A glycine marks the spot where one helix ends and the chain turns through a short loop into the next. That corner, with the arginine-rich helix leading into it, is the site an antibody Fv is being designed to grip on a DUF4351 domain-containing protein from unclassified Comamonadaceae.

Target: MTLAERSDTWAQQHQQKGEEKGGGLLLRRLLVRRFGALPSEIVAQITAATWVQLERWAERVLDAASLEEVFRP

Starting Fv: VH: QVQLQQPGAELVKPGASVKLSCKASGYTFTDTIIHWVKQRPGRGLEWIGRIDAEFGVTAYNEKFKSKATLQVDKPSSTAYMQLSSLTSEDSAVYYCARDDFDDNLAFDYWGQGTTLTVSS VL: QAVVTQESALTTSPGETVTLTCRSSTGAVGRFQSANWVQEKPDHLFTGLIGGTSNRVPGVPARFSGSLIGDKAALTITGGQTEDEAIYFCALQYNRPPVFGGGTKLTVL

This is the structural model for those sequences.
């Protein structure tokens, strides 16, 4: 792996982390509006989530009846 | 330093309405949610409702939906609760409390409470 | 509607560890419920202690901690002090409006 390839990978990882952080904050705001204050364990789970997980949970927030339904496997 | 300022007392007659205020200072008002809580002696604490200070979105305890109306005034950093059709059952201490939405800390700072007396 | 139950009164001594509990009538307090702990001192002085079950409000002394113990939310005061004499309320929330417990009066002798 060249220095240029390593630099590009590093930049892509940082951009993805920034997008996931922003998506996590948005998801938290949606969840609080629907379900109220979140347990710290759920906040930690959102903070550690990948974009794929965040998209899945965000789509579920529209129709879920509970936090438990949002975060089902 | 975070402060929520409430008037100490209100005296009103049965059947009237009252609008209780909660003025926030020491932080960015629109980043938070304001809760309202009722306390009567021997009855503990009852949650009335909450309002998102940025968007004005509300949620209410079903028990209080026809009694309480929550509003915010963003320019003055002030939350309001209007109580209608007052009876002696509405005599209580009413608190506003902050929810630090971004830090996930509900009820972290409280106003000193307004003592509402409904008396003929 | 859920009922949130707390011990009505507890007594401790300076330096002792005391645990207050918060139980829901609708089942176990688990990872999908949020517990908040608030202290009331004389003249209606309310202070938030714990949010999200385990997050300490900034400025709250480290002797206060929140957790889940069994099927209940818990507030533990490690090495209690005389100024900790107060009424402690919990509020539980899960897909519904928060519900406050009746409060625990803690006496420190």
């Amino acid at each position: 792996m060249t220095l240029a390839e390593r630099s590009d990978t590093w930049a892509q990882q940082h951009q993805q982390k920034g997008e996931e952080k922003g998506g996590g904050l948005l998801l938290r705001r949606l969840l609080v509006r629907r379900f109220g204050a979140l347990p710290s364990e759920i906040v930690a789970q959102i903070t550690a989530a990948t974009w794929v997980q965040l998209e899945r949970w965000a789509e579920r927030v529209l129709d879920a009846a509970s936090l438990e339904e949002v975060f089902r496997p | 330093q975070v402060q929520l300022q409430q008037p100490g007392a209100e005296l009103v007659k049965p059947g009237a309405s009252v609008k209780l205020s909660c003025k926030a200072s020491g932080y960015t008002f629109t980043d938070t949610i304001i809760h309202w809580v009722k306390q009567r002696p021997g009855r503990g604490l009852e949650w009335i409702g909450r309002i998102d200070a940025e968007f004005g979105v509300t949620a209410y305890n079903e028990k209080f939906k026809s009694k309480a109306t929550l509003q915010v005034d963003k320019p003055s950093s002030t939350a309001y609760m209007q109580l209608s059709s007052l009876t002696s059952e509405d005599s209580a201490v009413y608190y506003c409390a902050r929810d630090d939405f971004d830090d996930n800390l509900a009820f972290d700072y409280w106003g000193q409470g307004t003592t509402l007396t409904v008396s003929s | 509607q859920a009922v949130v139950t707390q011990e009505s009164a507890l007594t401790t001594s300076p330096g002792e560890t005391v645990t207050l509990t918060c139980r829901s009538s609708t089942g176990a307090v688990g990872r999908f419920q949020s517990a908040n702990w608030v202290q009331e001192k004389p003249d209606h002085l309310f202070t938030g202690l714990i949010g999200g079950t385990s997050n300490r409000v900034p400025g709250v002394p480290a002797r206060f901690s929140g957790s889940l113990i069994g099927d209940k939310a818990a507030l533990t005061i490690t090495g209690g002090q005389t100024e900790d004499e107060a009424i402690y309320f919990c509020a539980l929330q899960y897909n519904r409006p928060p519900v406050f417990g009746g409060g625990t009066k803690l006496t420190v002798l």

The structures and binding outcomes here are all computational predictions, and none has been measured experimentally. The heavy (HC) and light (LC) chains are each numbered sequentially, and residues without a chain label belong to the target.

At the outset, HC lies along R28, R29, V32 and R33, while LC covers the G36 to P39 loop, S40 beyond it and the area around E68. Each step modifies the template, the best design so far.

HC L105N + LC Q93N makes the Fv more likely to bind, by the model, and becomes the template. HC 105 has no steady contact in either form. In CDR-L3, the shorter LC N93 keeps the hydrogen bond to the A37 backbone and rests against G36, though no longer against A37. These contacts don't explain the gain.

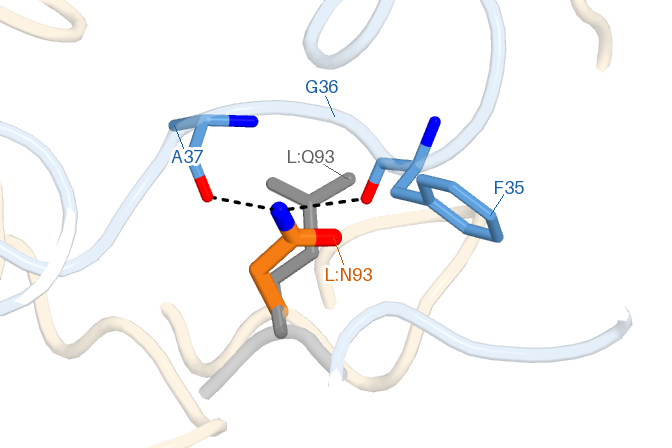
LC Q93N beside F35, G36 and A37, with the old side chain gray, the new one orange and target residues blue. The close-ups each come from a single predicted structure, whose polar contacts are dashed; the discussion ignores those that don't recur across predictions.

With LC G52K + LC S54K, predicted binding becomes far less likely, and the template stays. LC G52 in CDR-L2 had hydrogen-bonded to S40 through its backbone, while LC S54 only grazed it. The variant cannot be placed confidently, perhaps because a lysine won't fit where glycine sat so close.

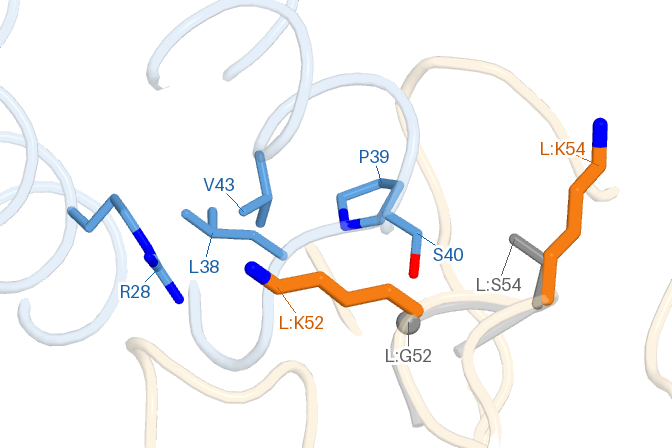
LC G52K + LC S54K laid onto the earlier pose, near L38, P39 and S40.

HC D99H raises the modeled likelihood of binding and is kept. The CDR-H3 aspartate scarcely reached A37, whereas histidine packs against both A37 and V32. LC S34 also gains a hydrogen bond to the L38 backbone. A ring plausibly suits this nonpolar patch better than a carboxylate.

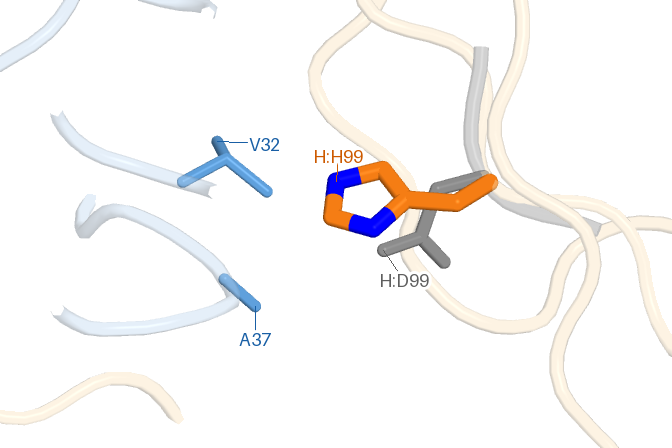
HC D99H with V32 and A37.

The model rates HC D103S + LC R96A as more likely to bind, so both carry forward. HC 103 makes no steady contact before or after, LC 96 still just brushes F35, and HC H99 loses its hold on V32. Two charges are gone, but no new contact accounts for the improvement.

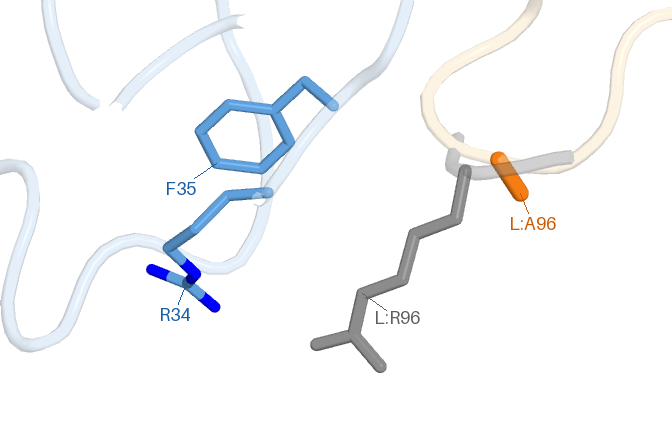
LC R96A near R34 and F35.

LC F32Y + LC S34L is much less likely to bind, by the model, and is dropped. In CDR-L1, LC F32 had nestled against I42, L67 and E68, and LC S34 against A37, L38 and P39. No reliable pose remains. The added hydroxyl may be unwelcome among hydrophobic residues, or leucine may crowd the loop while giving up serine's hydrogen bond to L38.

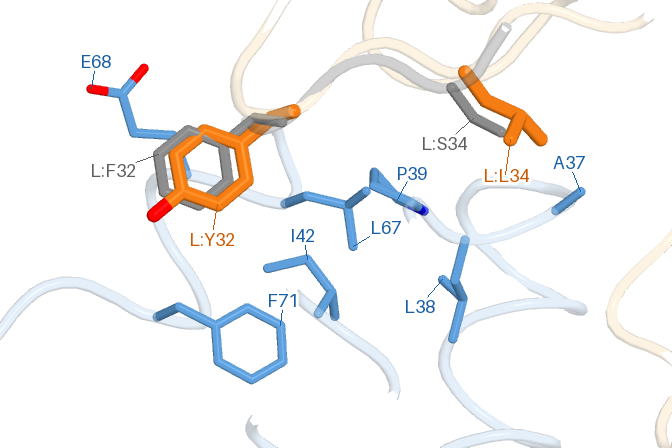
LC F32Y + LC S34L with the A37 to P39 loop, I42, L67, E68 and F71.

LC N55D leaves the predicted chance of binding about level, and the template stands. Aspartate turns a glancing contact with S40 into a hydrogen bond, and LC S54 adds another. Such bonds may merely replace ones to water.

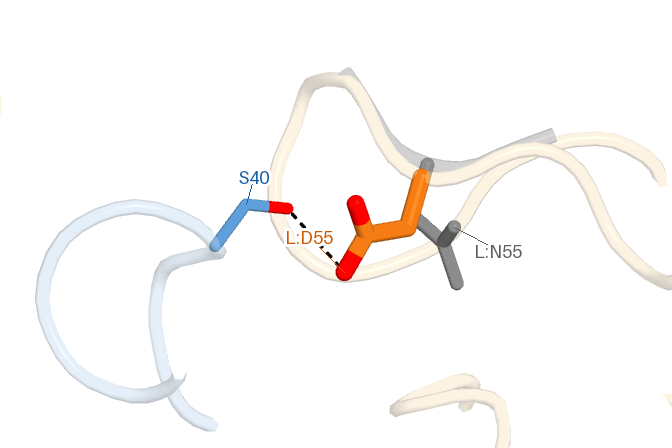
LC N55D next to S40.

For LC G52F, the model finds binding far less likely, and the replacement is discarded. Glycine's backbone bonds to S40 give way to an Fv with no dependable pose. This change comes alone, so it pins the loss on LC 52, where there seems to be no room for a large side chain.

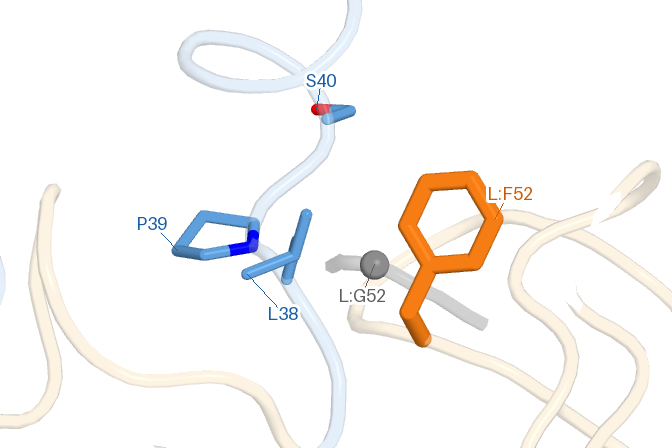
LC G52F with L38, P39 and S40.

HC F55L + LC Q33V + LC Y94H is more likely to bind, by the model, and takes over as the template. In CDR-H2, leucine packs against R33, which phenylalanine had only skimmed. LC H94 hydrogen-bonds to E68, a contact the tyrosine had lost since the start, and LC N95 joins it. LC 33 stays at the fringe of P39. Both the packing and the bonds could help, but their shares can't be separated.

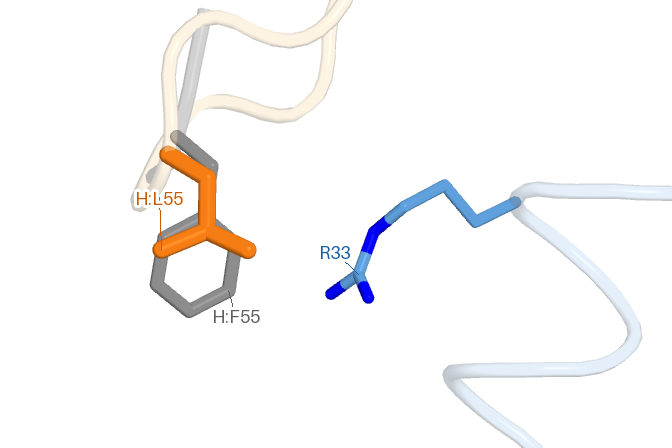
HC F55L against R33.

The computed likelihood of binding falls sharply with HC R50L + HC F101K + LC N95S, which is rejected. Leucine forfeits HC R50's hydrogen bonds to the V32 and R33 backbone. HC F101 had packed against R29 and V32, and lysine instead puts a positive charge beside R29. Serine loses LC N95's bonds to L67 and E68, and those from LC N93 to A37 and LC H94 to E68 also go. Any of the three replacements could be costly.

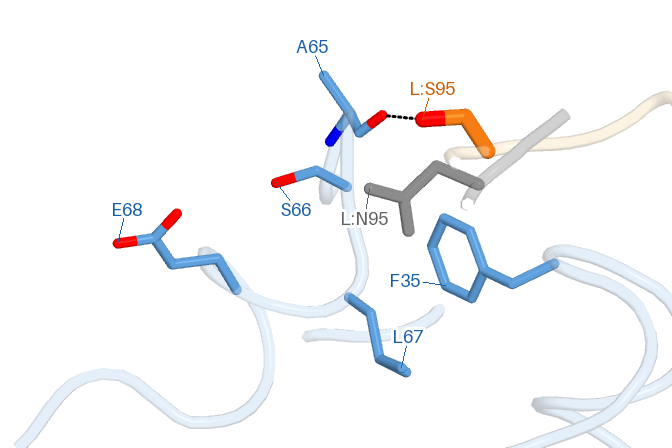
LC N95S among F35, A65, S66, L67 and E68.

HC D102E + LC N95R comes out less likely to bind in the model, so the template holds. HC 102 keeps its backbone hydrogen bond to R28. LC R95 forms a salt bridge with E68 but loses asparagine's bond to the L67 backbone. That may be a poor trade, though the glutamate could also be responsible.

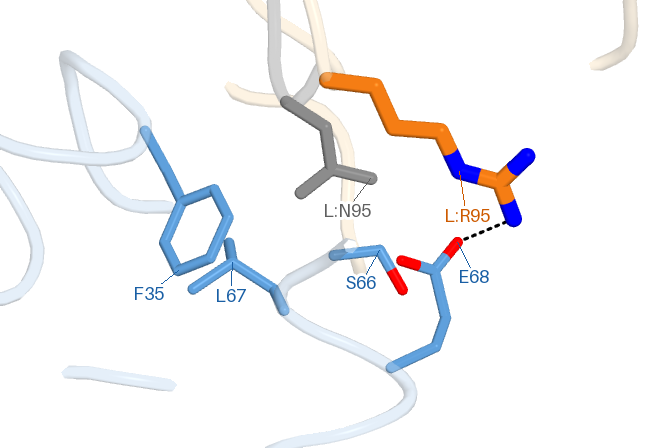
LC N95R with F35, S66, L67 and E68.

By the model, HC I33L + LC S54T is about as likely to bind as the template, and is not adopted. Both replacements are conservative and peripheral: HC 33 in CDR-H1 still hardly meets V32, and LC 54 hardly meets S40.

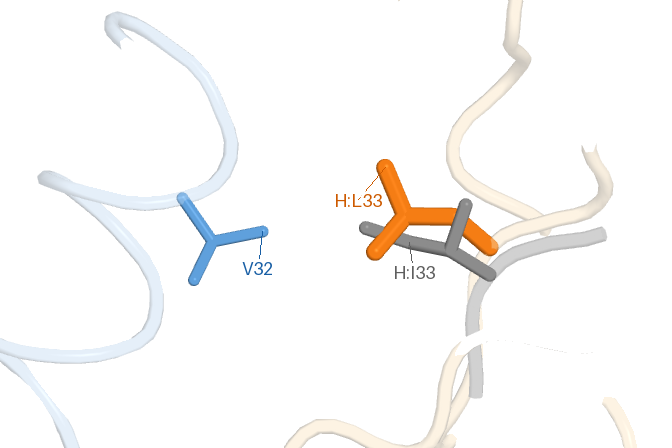
HC I33L near V32.

HC I33V + HC N104W + LC G52I makes modeled binding much less likely and is set aside. HC 33 remains marginal. Tryptophan spreads over R28, L38 and V43 but loses HC N104's hydrogen bond to the L38 backbone. Isoleucine presses on S40 in place of glycine's backbone bonds. HC D102 lets go of R28 and LC F32 of F71, as if the bulk were nudging the Fv out of position. That fits the earlier results at LC 52, though tryptophan may contribute.

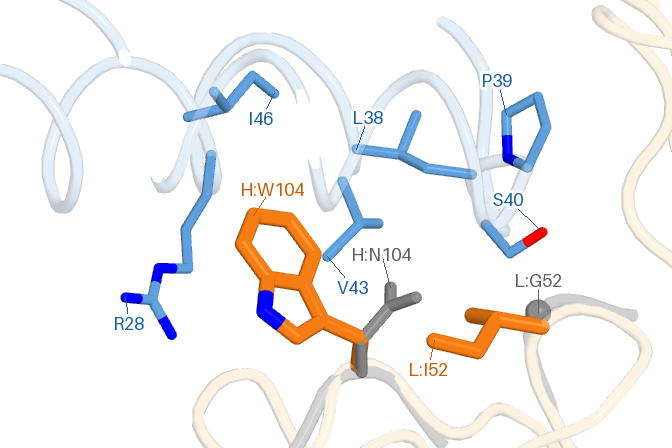
HC N104W + LC G52I around R28, L38, P39, S40 and V43.

The predicted odds of binding hardly move with LC S54T + LC N55D + LC P97V, and the template is retained. LC T54, LC D55 and HC N104 all gain hydrogen bonds to S40, while LC 97 stays out of contact. CDR-L3 picks up bonds to F35 and A65, but HC R50 loses those to V32 and R33, so gains and losses may cancel.

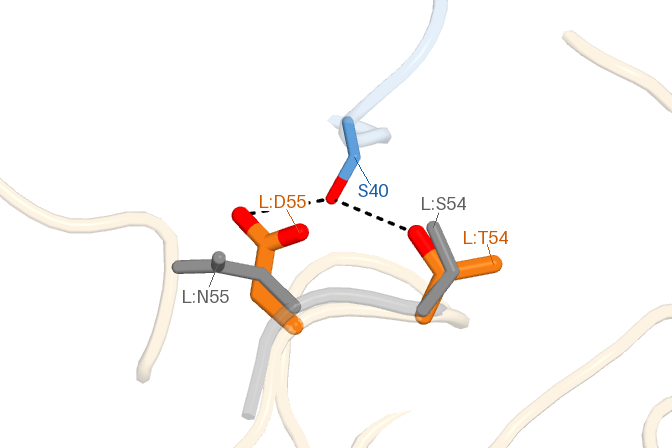
LC N55D + LC S54T beside S40.

HC L55F + LC V33Q + LC N93Q, which restores three starting residues, is less likely to bind, by the model, and is not kept. Phenylalanine packs against R33 this time, and LC 33 remains peripheral. The clearest loss is at LC 93, where the template's asparagine now bonds to the backbone of both F35 and A37, and glutamine only to A37. The shorter amide may fit the turn better, although no step isolates its effect.

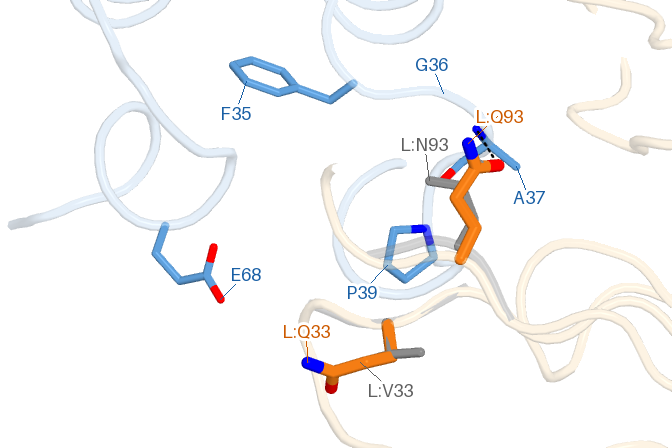
LC N93Q + LC V33Q with F35, G36, A37, P39 and E68.

With HC F101L + LC N55D, the modeled chance of binding is essentially unchanged, as is the template. Leucine still covers R29 and V32, suggesting that HC 101 needn't be aromatic. Its backbone bond to R28 disappears, as does HC N104's to L38, while HC D102 gains a salt bridge with R29 and LC D55 bonds to S40.

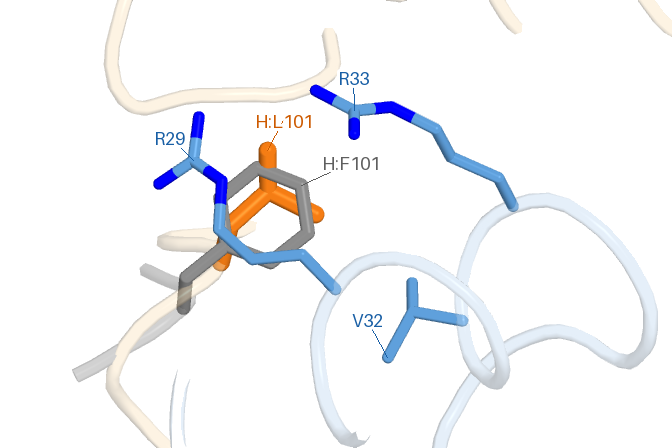
HC F101L with R29, V32 and R33.

LC N55D alone, on the current template, again makes binding neither more nor less likely in the model. The hydrogen bond to S40 forms as before, and the replacement is left out.

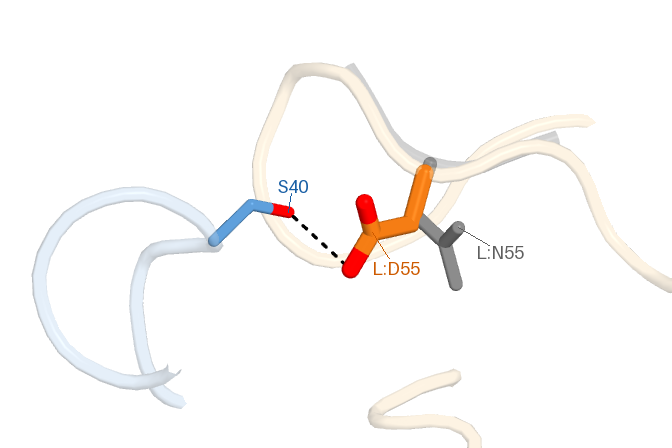
LC N55D and its neighbor S40.

HC I33L by itself has little effect on the predicted likelihood of binding and is passed over. Leucine packs against V32, which isoleucine only brushed, but the extra contact brings no evident benefit.

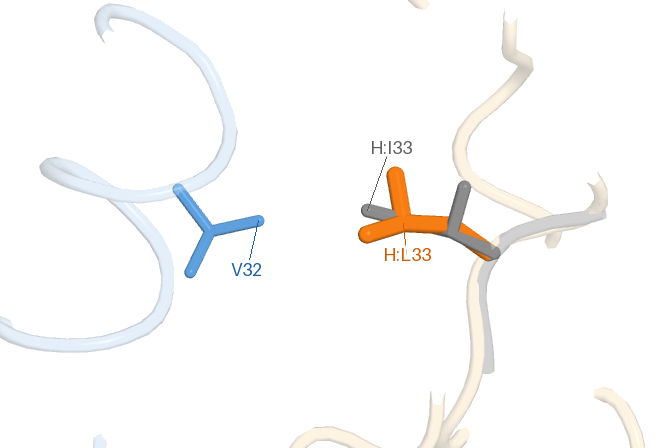
HC I33L alongside V32.

The best design therefore carries HC F55L + D99H + D103S + L105N and LC Q33V + Q93N + Y94H + R96A. It has a confidently predicted interface and is far more likely to bind than the starting Fv, by the model.

Final Fv: VH: QVQLQQPGAELVKPGASVKLSCKASGYTFTDTIIHWVKQRPGRGLEWIGRIDAELGVTAYNEKFKSKATLQVDKPSSTAYMQLSSLTSEDSAVYYCARHDFDSNNAFDYWGQGTTLTVSS VL: QAVVTQESALTTSPGETVTLTCRSSTGAVGRFVSANWVQEKPDHLFTGLIGGTSNRVPGVPARFSGSLIGDKAALTITGGQTEDEAIYFCALNHNAPPVFGGGTKLTVL

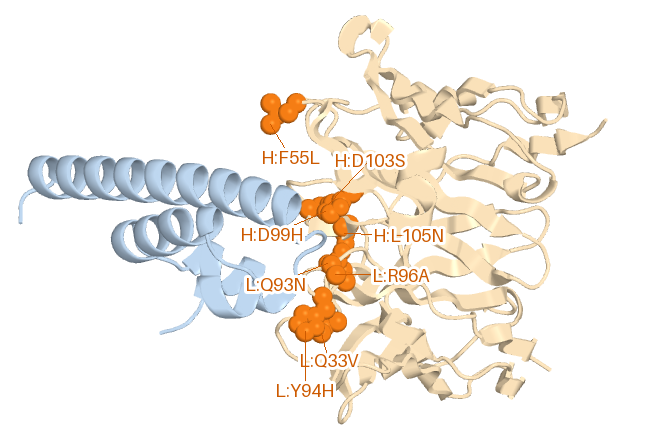
The final complex, with the target pale blue, the Fv pale orange and side chains that differ from the start as orange spheres.

The predictions favor a binder that hydrogen-bonds to this target's exposed backbone: HC R50 to V32 and R33, LC N93 to F35 and A37, HC N104 and LC S34 to L38, and LC N95 to L67. Above all, they favor glycine at LC 52, whose backbone meets S40.

Around those bonds, the preferred designs put histidine at HC 99 over A37, a hydrophobic residue at HC 101 over R29 and V32, leucine at HC 55 on R33, and phenylalanine at LC 32 against I42, L67 and F71. Polar partners complete the site, with HC D31 and HC D52 facing R29 and R33, LC R31 facing E41, and LC H94 facing E68.

The models argue against bulk near the loop and S40, a positive charge beside R29, and giving up backbone bonds for a salt bridge or broader packing, though several of these lessons rest on combined replacements. Extra hydrogen bonds to S40 from LC 54 or LC 55 bring no predicted gain.